# Fitting an antibody to Cysteine-rich CPCC

A phenylalanine on a strand of the bacterial protein Cysteine-rich CPCC offers its ring to two heavy-chain loops of our starting antibody Fv. All structures and binding outcomes here are predictions, with no measurements behind them.

Target sequence: MIKDRIACPCCGFLTLESYGHFDLCEVCFWEDDLLQRVQPDYGGGANVPCLNEARENFRAFGACEREALECVRPPIPEEKGFA

Starting antibody: VH: QVQLTESGPGLVAPSQSLSITCTVSGFPLTYSIMHWVRQPPGKGLEWLVVIFHDDSAGYNSALKSRLSISKDNSKSQVFLKMNSLQTDDTAMYYCARLSKTTYWGQGTTLTVSS VL: DIELTQSPATLSVTPGDSVSLSCRASQSVDSELHWYQQKSHESPRLLIKYAAIRASGIPSRFSGSGSGTDFTLSINSVETEDFGMYFCQQDYKFTATFGGGTKLEIK

Structure prediction before any mutation:
Amino acid sequence: MIKDRIACPCCGFLTLESYGHFDLCEVCFWEDDLLQRVQPDYGGGANVPCLNEARENFRAFGACEREALECVRPPIPEEKGFA
Amino acid sequence: QVQLTESGPGLVAPSQSLSITCTVSGFPLTYSIMHWVRQPPGKGLEWLVVIFHDDSAGYNSALKSRLSISKDNSKSQVFLKMNSLQTDDTAMYYCARLSKTTYWGQGTTLTVSS
Amino acid sequence: DIELTQSPATLSVTPGDSVSLSCRASQSVDSELHWYQQKSHESPRLLIKYAAIRASGIPSRFSGSGSGTDFTLSINSVETEDFGMYFCQQDYKFTATFGGGTKLEIK
């Protein structure tokens, strides 16, 4: 279920099942685009901001981009790395 | 700029197979995901299949036995094959990237008729 | 497969009216519900992604709400260019489904 969840490249919480399937991280709303993960300055993939910008955004206001602010949620305990 | 362009046979007889190609430009296919969607004349959209970066695929369960999908990353092409065509497979066929930033091709028409 | 039921099938309105379109999923899709507009002889156009986020370039008169199974697209003060078909789409868990569509037409 949540066993073997992997870290979102944007926020670092264990919200993704696998990389490269456009999985949505519900904590920061980053959509896992493998191109943007392997090229972290690539803008305009699945996400408008590049990964580096999205990381700065998450640290600043808690979402990968401002348009997602009302849709994000806090991580749950399993996502923080403890059961 | 991202462009998706479908090409296919146009007209096919019943019981034959469809092969259509989506040619991608503006981003590398190697890391990406591509969907196929069809729309019969005057009807709604029907999702068919997705192919992922690692060539794994997800299928519309009602059509899975007749569908296959593959891609060639070096040619930036995605290939859809559908077997045992019938007249109700007549539709516009689209390739699409369905993400927060979406792109659709213009579509290619398939007519299945004697 | 997750079934999406759109209602009503047709909305007949006068420009300037405000309307709501419904999409109901047969099981929870969390926020993985998207809205498209399609005009005659065109490819679909994304309006709303993840239930509530307007796509780039979409006018503010379009808004979306809902989560789980019940979702709504709202159009405040319909303009003449808004007439056409509207589809919801889900992509929860690696496959996708479209709703049957709602036709927005001039009264």

Antibody residues are labelled heavy or light and numbered sequentially along each chain. Each trial is compared with the running best, initially the starting antibody.

## Trial 1

Problem: What follows from heavy H53F in CDR-H2 with light D30Y in CDR-L1?

Solution: Predicted binding is improved, and both changes are kept. Heavy F53 gives up histidine's hydrogen bond to the target G20 backbone but still rests against target G20 and L34. Light Y30 removes a negative charge near target E26. Greasier packing or reduced repulsion could explain the gain.

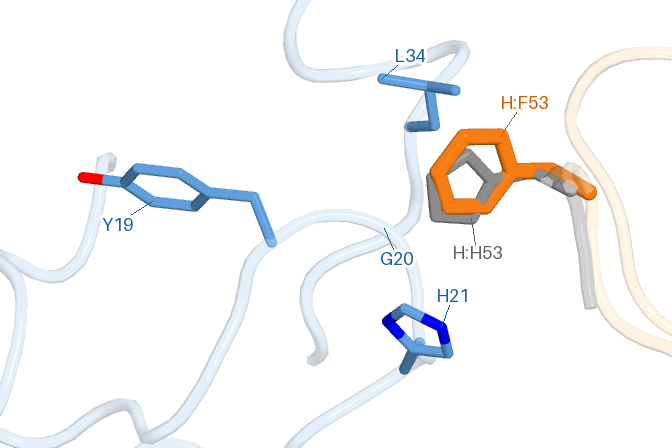
Heavy H53F near target G20 and L34, with the old side chain gray, the new orange and target residues blue. In every panel, a dashed line is a polar contact in that particular model; only those that persist from model to model count as bonds in the text.

## Trial 2

Problem: How does heavy F52V fare alongside heavy T101D in CDR-H3?

Solution: Predicted affinity is far lower, and no reliable pose emerges. Heavy F52 lies against target H21, while heavy T101 hydrogen-bonds to the backbone of target G45 and A46. Losing the ring or placing a charge beside that backbone may be responsible.

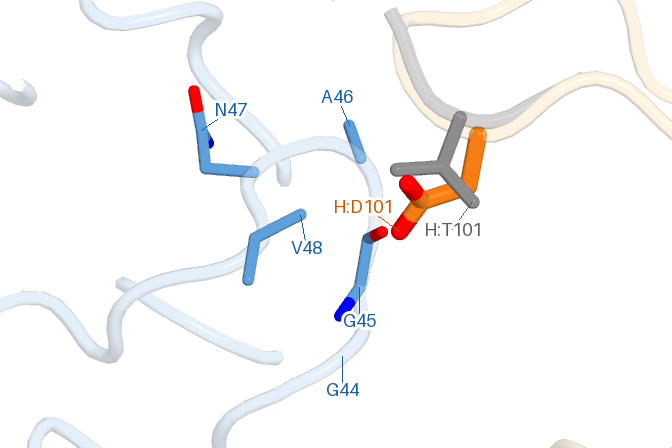
Heavy T101D, overlaid on the earlier pose, near target G45 and A46.

## Trial 3

Problem: Does one extra methyl group, heavy S56T in CDR-H2, matter?

Solution: Predicted binding is reduced. Serine and threonine both merely graze target H21, so the contacts leave the loss unexplained.

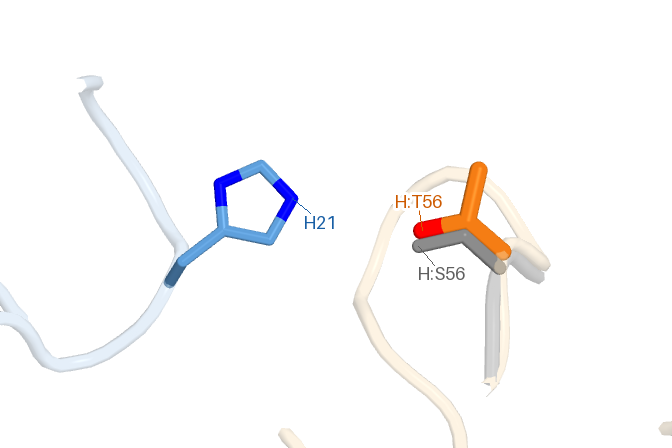
Heavy S56T beside target H21.

## Trial 4

Problem: What if heavy D54Q and heavy R97M remove two charges?

Solution: The variant is less likely to bind, by the model. Its pose shifts: heavy residue 54 leaves the edge of target H21 and hydrogen-bonds to the backbone of target L69 and V72. Methionine loses heavy R97's hydrogen bond to the target G45 backbone, which may help hold the original orientation.

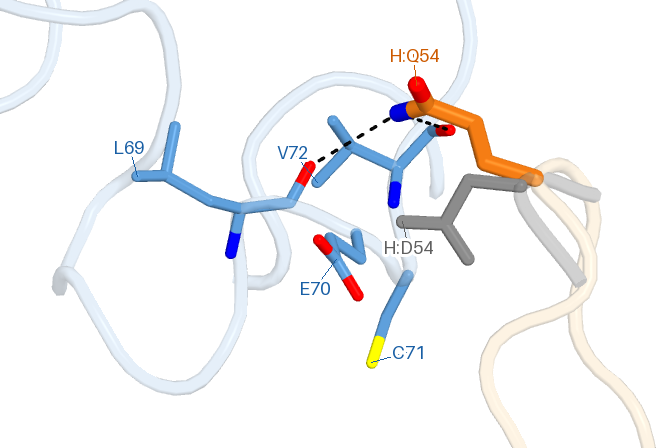
Heavy D54Q near target L69 to V72, with the old binder overlaid on the new pose.

## Trial 5

Problem: How do two hydrophobic changes, heavy R97F and light E32I, perform?

Solution: Predicted affinity is lower. Heavy F97 touches target F22, G45 and A46 but, like methionine, lacks arginine's hydrogen bond. Light I32 removes a like charge near target E26 yet loses contact with target L24. Either loss could outweigh the new packing.

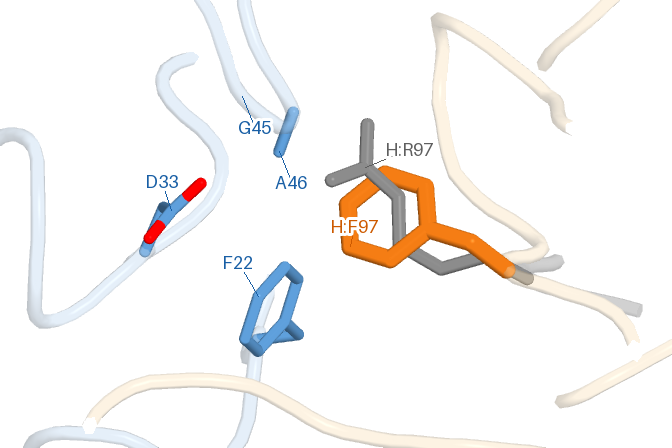
Heavy R97F among target F22, G45 and A46.

## Trial 6

Problem: What comes of heavy Y31H in CDR-H1 with light K93A in CDR-L3?

Solution: Predicted binding is sharply reduced, with no trustworthy pose. Histidine is more polar than the tyrosine covering target L34, L35 and V38, and alanine cannot make light K93's salt bridge to target E17. Either could be costly.

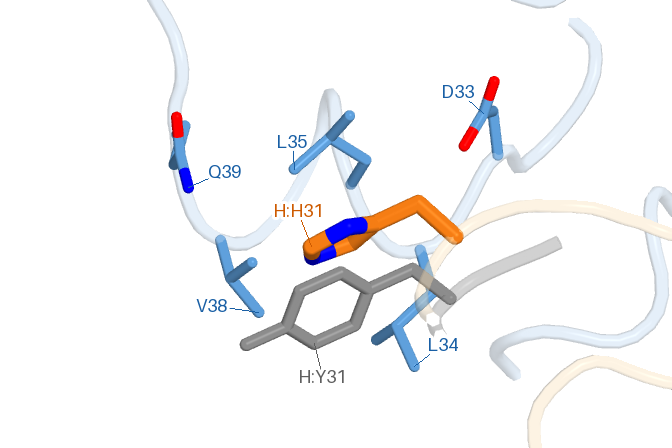
Heavy Y31H, overlaid on the earlier pose, near target L34, L35 and V38.

## Trial 7

Problem: What happens when heavy S99L adds bulk and light Y50G removes it?

Solution: By the model, the variant is far less likely to bind, and its placement is uncertain. Leucine may crowd target F22, which heavy S99 touches. Glycine removes the light Y50 ring from target L24 and F29.

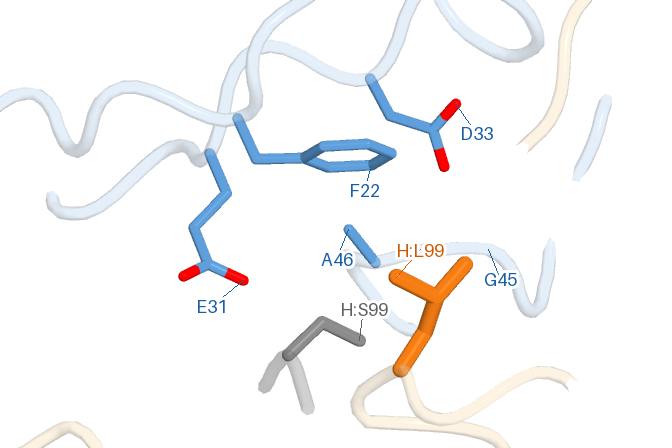
Heavy S99L near target F22, E31 and A46.

## Trial 8

Problem: How does heavy T101Q fare on its own?

Solution: Predicted affinity is higher, so the change joins the running best. Glutamine loses threonine's hydrogen bonds to the target G45 and A46 backbone, but still touches target A46 and now reaches target V48. That longer, uncharged reach plausibly compensates.

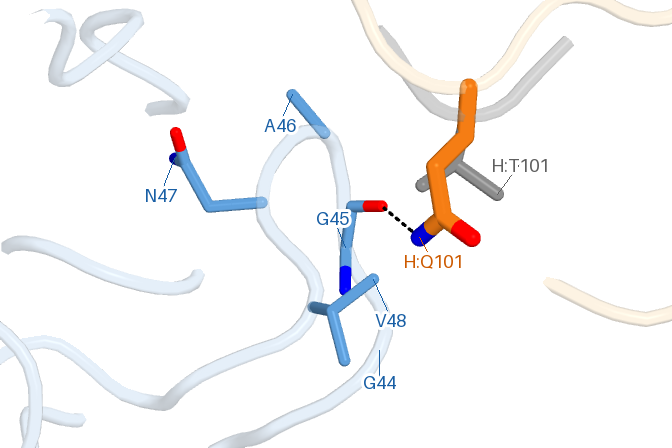
Heavy T101Q near target G45, A46 and V48.

## Trial 9

Problem: What does a larger ring, light Y50W in CDR-L2, do?

Solution: Predicted binding is greatly reduced. Tryptophan still meets target L24 and F29 and adds target E31, so lost contact is not the explanation. Its bulk beside that charged residue may fit poorly.

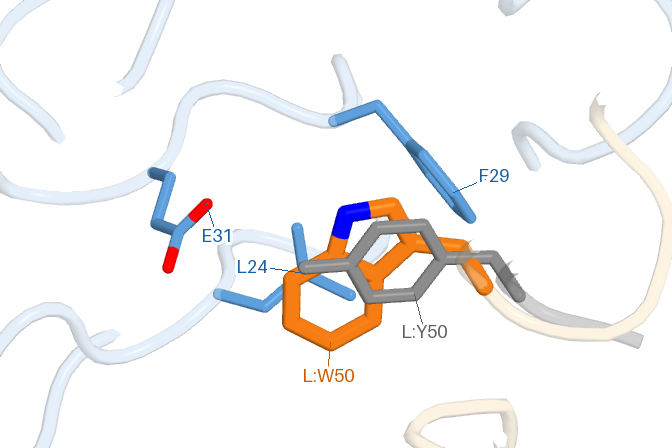
Light Y50W beside target L24, F29 and E31.

## Trial 10

Problem: What is the effect of a positive charge, light Y92K in CDR-L3?

Solution: Predicted affinity is lower. Tyrosine brushes target R5, whereas lysine brushes target E26 without forming a salt bridge. Such faint contacts offer no clear reason.

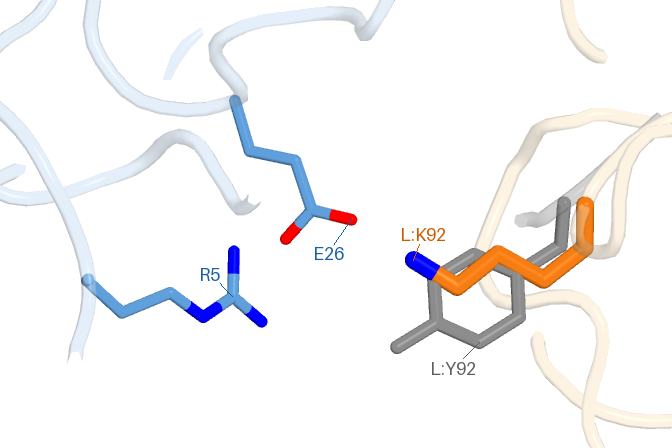
Light Y92K near target R5 and E26.

## Trial 11

Problem: How does a polar ring, light F94H, compare?

Solution: Predicted binding is essentially unchanged, and the running best stands. Histidine retains the contact with target H21 and adds a hydrogen bond to target D23, perhaps just repaying the cost of shedding water.

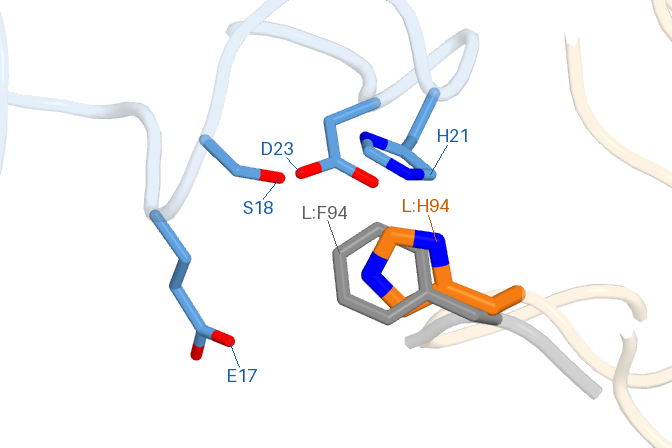
Light F94H beside target H21 and D23.

## Trial 12

Problem: What does heavy P28I do in CDR-H1?

Solution: Predicted affinity is about the same, and proline stays. Isoleucine only skims target L35, where proline sits closer, suggesting that this contact contributes little.

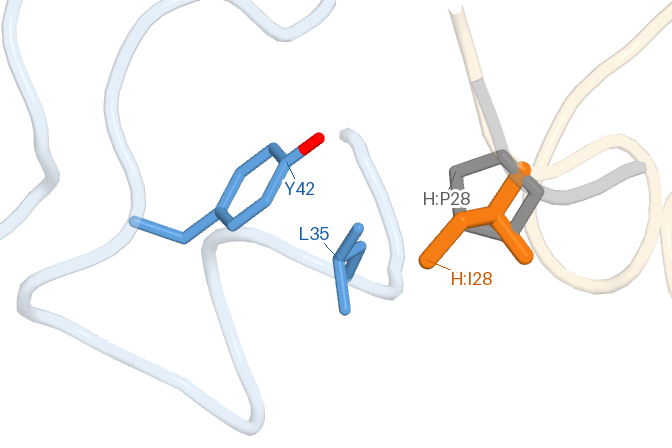
Heavy P28I near target L35 and Y42.

## Trial 13

Problem: What results from heavy Y31F together with light S31M?

Solution: The variant is more likely to bind, by the model, and both changes carry forward. Heavy F31 keeps target L34 and L35 covered without a hydroxyl. Light M31 trades serine's hydrogen bond to target E26 for packing against target C71, while light Y30 gains hydrogen bonds to the backbone of both. Either change may supply the benefit.

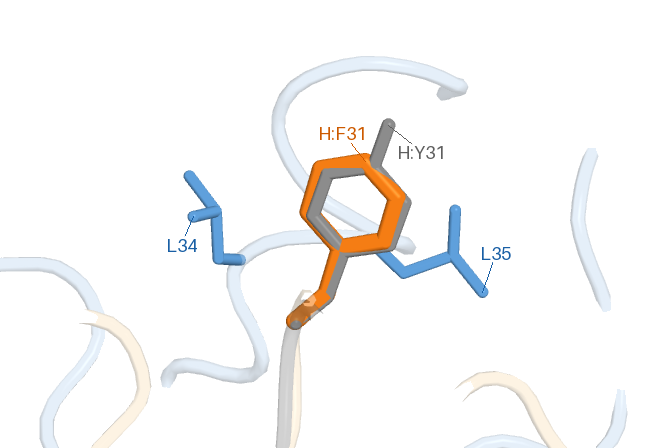
Heavy Y31F against target L34 and L35.

## Trial 14

Problem: How does heavy D54S combine with heavy S99I?

Solution: Predicted affinity is much lower, and the model finds no dependable pose. In the running best, heavy D54 hydrogen-bonds to target H21, which serine may not reach. Isoleucine, like leucine earlier, may crowd target F22, though neither is tested alone.

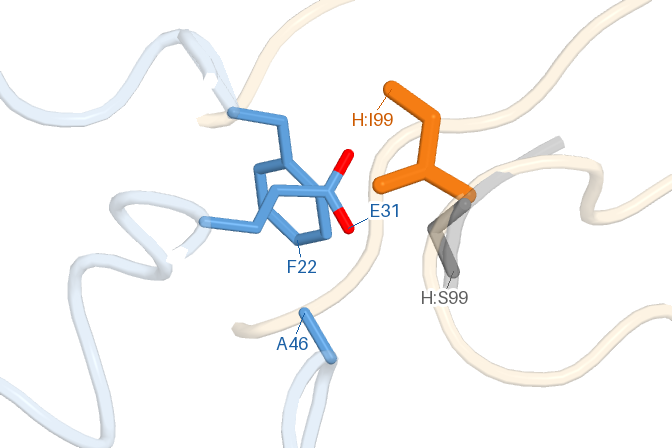
Heavy S99I, overlaid on the earlier pose, near target F22, E31 and A46.

## Trial 15

Problem: What about heavy S32N with light I53M?

Solution: Predicted binding is about unchanged, so neither is kept. Heavy residue 32 remains marginal to target F22. Light M53 adds target F29 to its contacts with target E67 and C71, but light K49 loses its salt bridge to target E67. These effects may cancel.

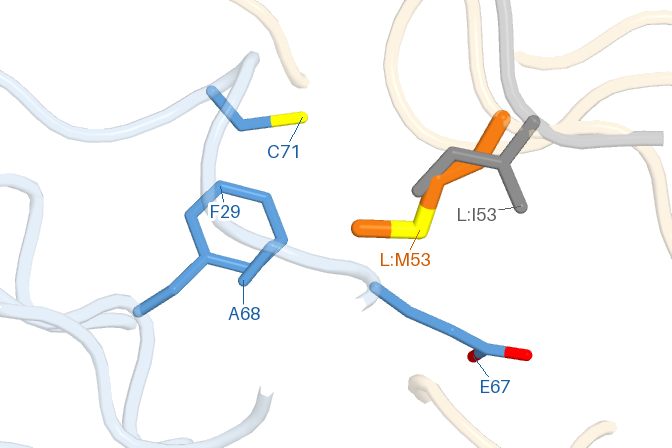
Light I53M near target F29, E67 and C71.

## Trial 16

Problem: What follows from enlarging two side chains with heavy P28L and heavy F53W?

Solution: Predicted binding is reduced. Leucine scarcely reaches target L35, tryptophan meets the same target G20 and L34 as phenylalanine, and heavy R97 loses its bond to target G45. Since heavy P28I is neutral, tryptophan is the likelier cause, though unproven.

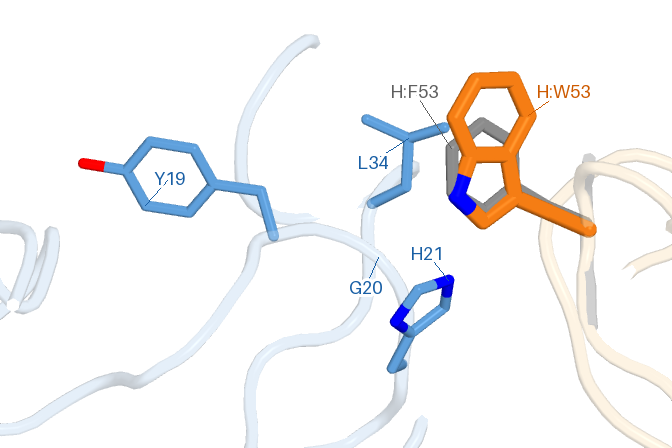
Heavy F53W beside target G20 and L34.

## Trial 17

Problem: How does a smaller side chain, heavy F53V, do there?

Solution: Predicted affinity is lower. Valine touches target L34 but misses target G20, and hydrogen bonds from heavy D54 and R97 disappear. Phenylalanine seems suitably sized to span both target residues.

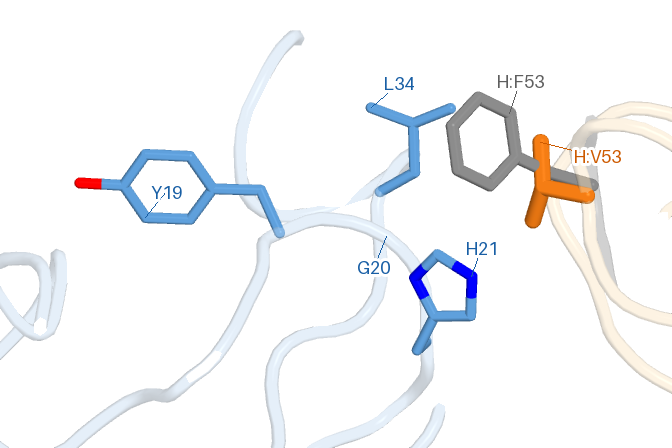
Heavy F53V near target G20 and L34.

## Trial 18

Problem: What does heavy I33R in CDR-H1 bring?

Solution: The variant is much less likely to bind, by the model. Arginine keeps contact with target F22 and forms a salt bridge with target E31. However, heavy S99 loses contact with target F22, heavy K100 stops packing against target E31, and heavy R97's bond shifts from target G45 to G44. The long, charged side chain apparently unsettles CDR-H3.

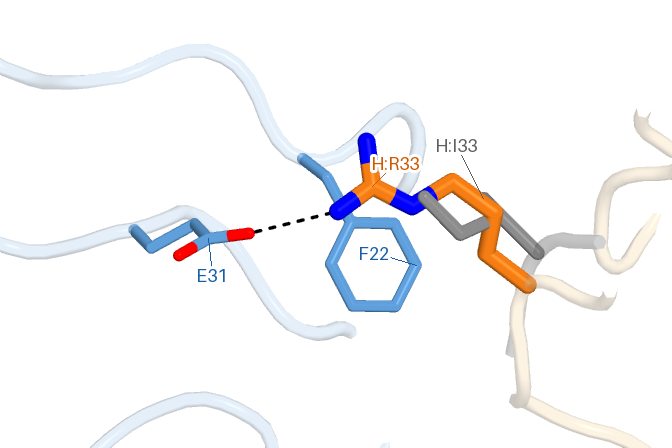
Heavy I33R beside target F22 and E31.

## What this target wants

The overall best comes from trial 13 and carries heavy Y31F, H53F and T101Q with light D30Y and S31M. Its modelled interface is confident, and its predicted affinity is far higher than at the start.

Final antibody: VH: QVQLTESGPGLVAPSQSLSITCTVSGFPLTFSIMHWVRQPPGKGLEWLVVIFFDDSAGYNSALKSRLSISKDNSKSQVFLKMNSLQTDDTAMYYCARLSKQTYWGQGTTLTVSS VL: DIELTQSPATLSVTPGDSVSLSCRASQSVYMELHWYQQKSHESPRLLIKYAAIRASGIPSRFSGSGSGTDFTLSINSVETEDFGMYFCQQDYKFTATFGGGTKLEIK

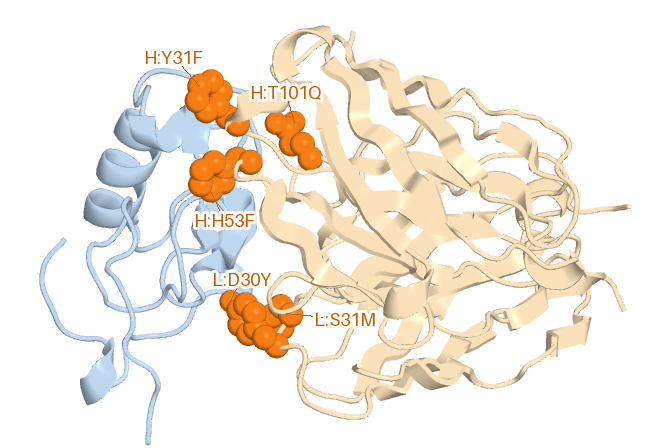
The final complex, with the target pale blue, the binder pale orange and changed side chains as orange spheres.

The predictions favor well-sized rings on hydrophobic patches: heavy F31 and F53 around target L34, heavy F52 against target H21, and light Y50 over target L24 and F29. Around target F22, they favor nonpolar heavy I33 and small heavy S99. Uncharged, longer side chains suit the edges, with heavy Q101 reaching target V48 and light Y30 and M31 near target E26 and C71.

The favored design also keeps polar anchors: heavy R97 to the target G45 backbone, heavy D54 and S56 to target H21, and light K93 to target E17. Heavy K100, never varied, engages target F29, E31, N47 and E65.

The predictions argue against tryptophan at light 50, valine at heavy 53, arginine at heavy 33, threonine at heavy 56 and lysine at light 92. Paired changes also cast doubt on bulk at heavy 99 and on replacing heavy R97. An added contact alone does not ensure better predicted binding.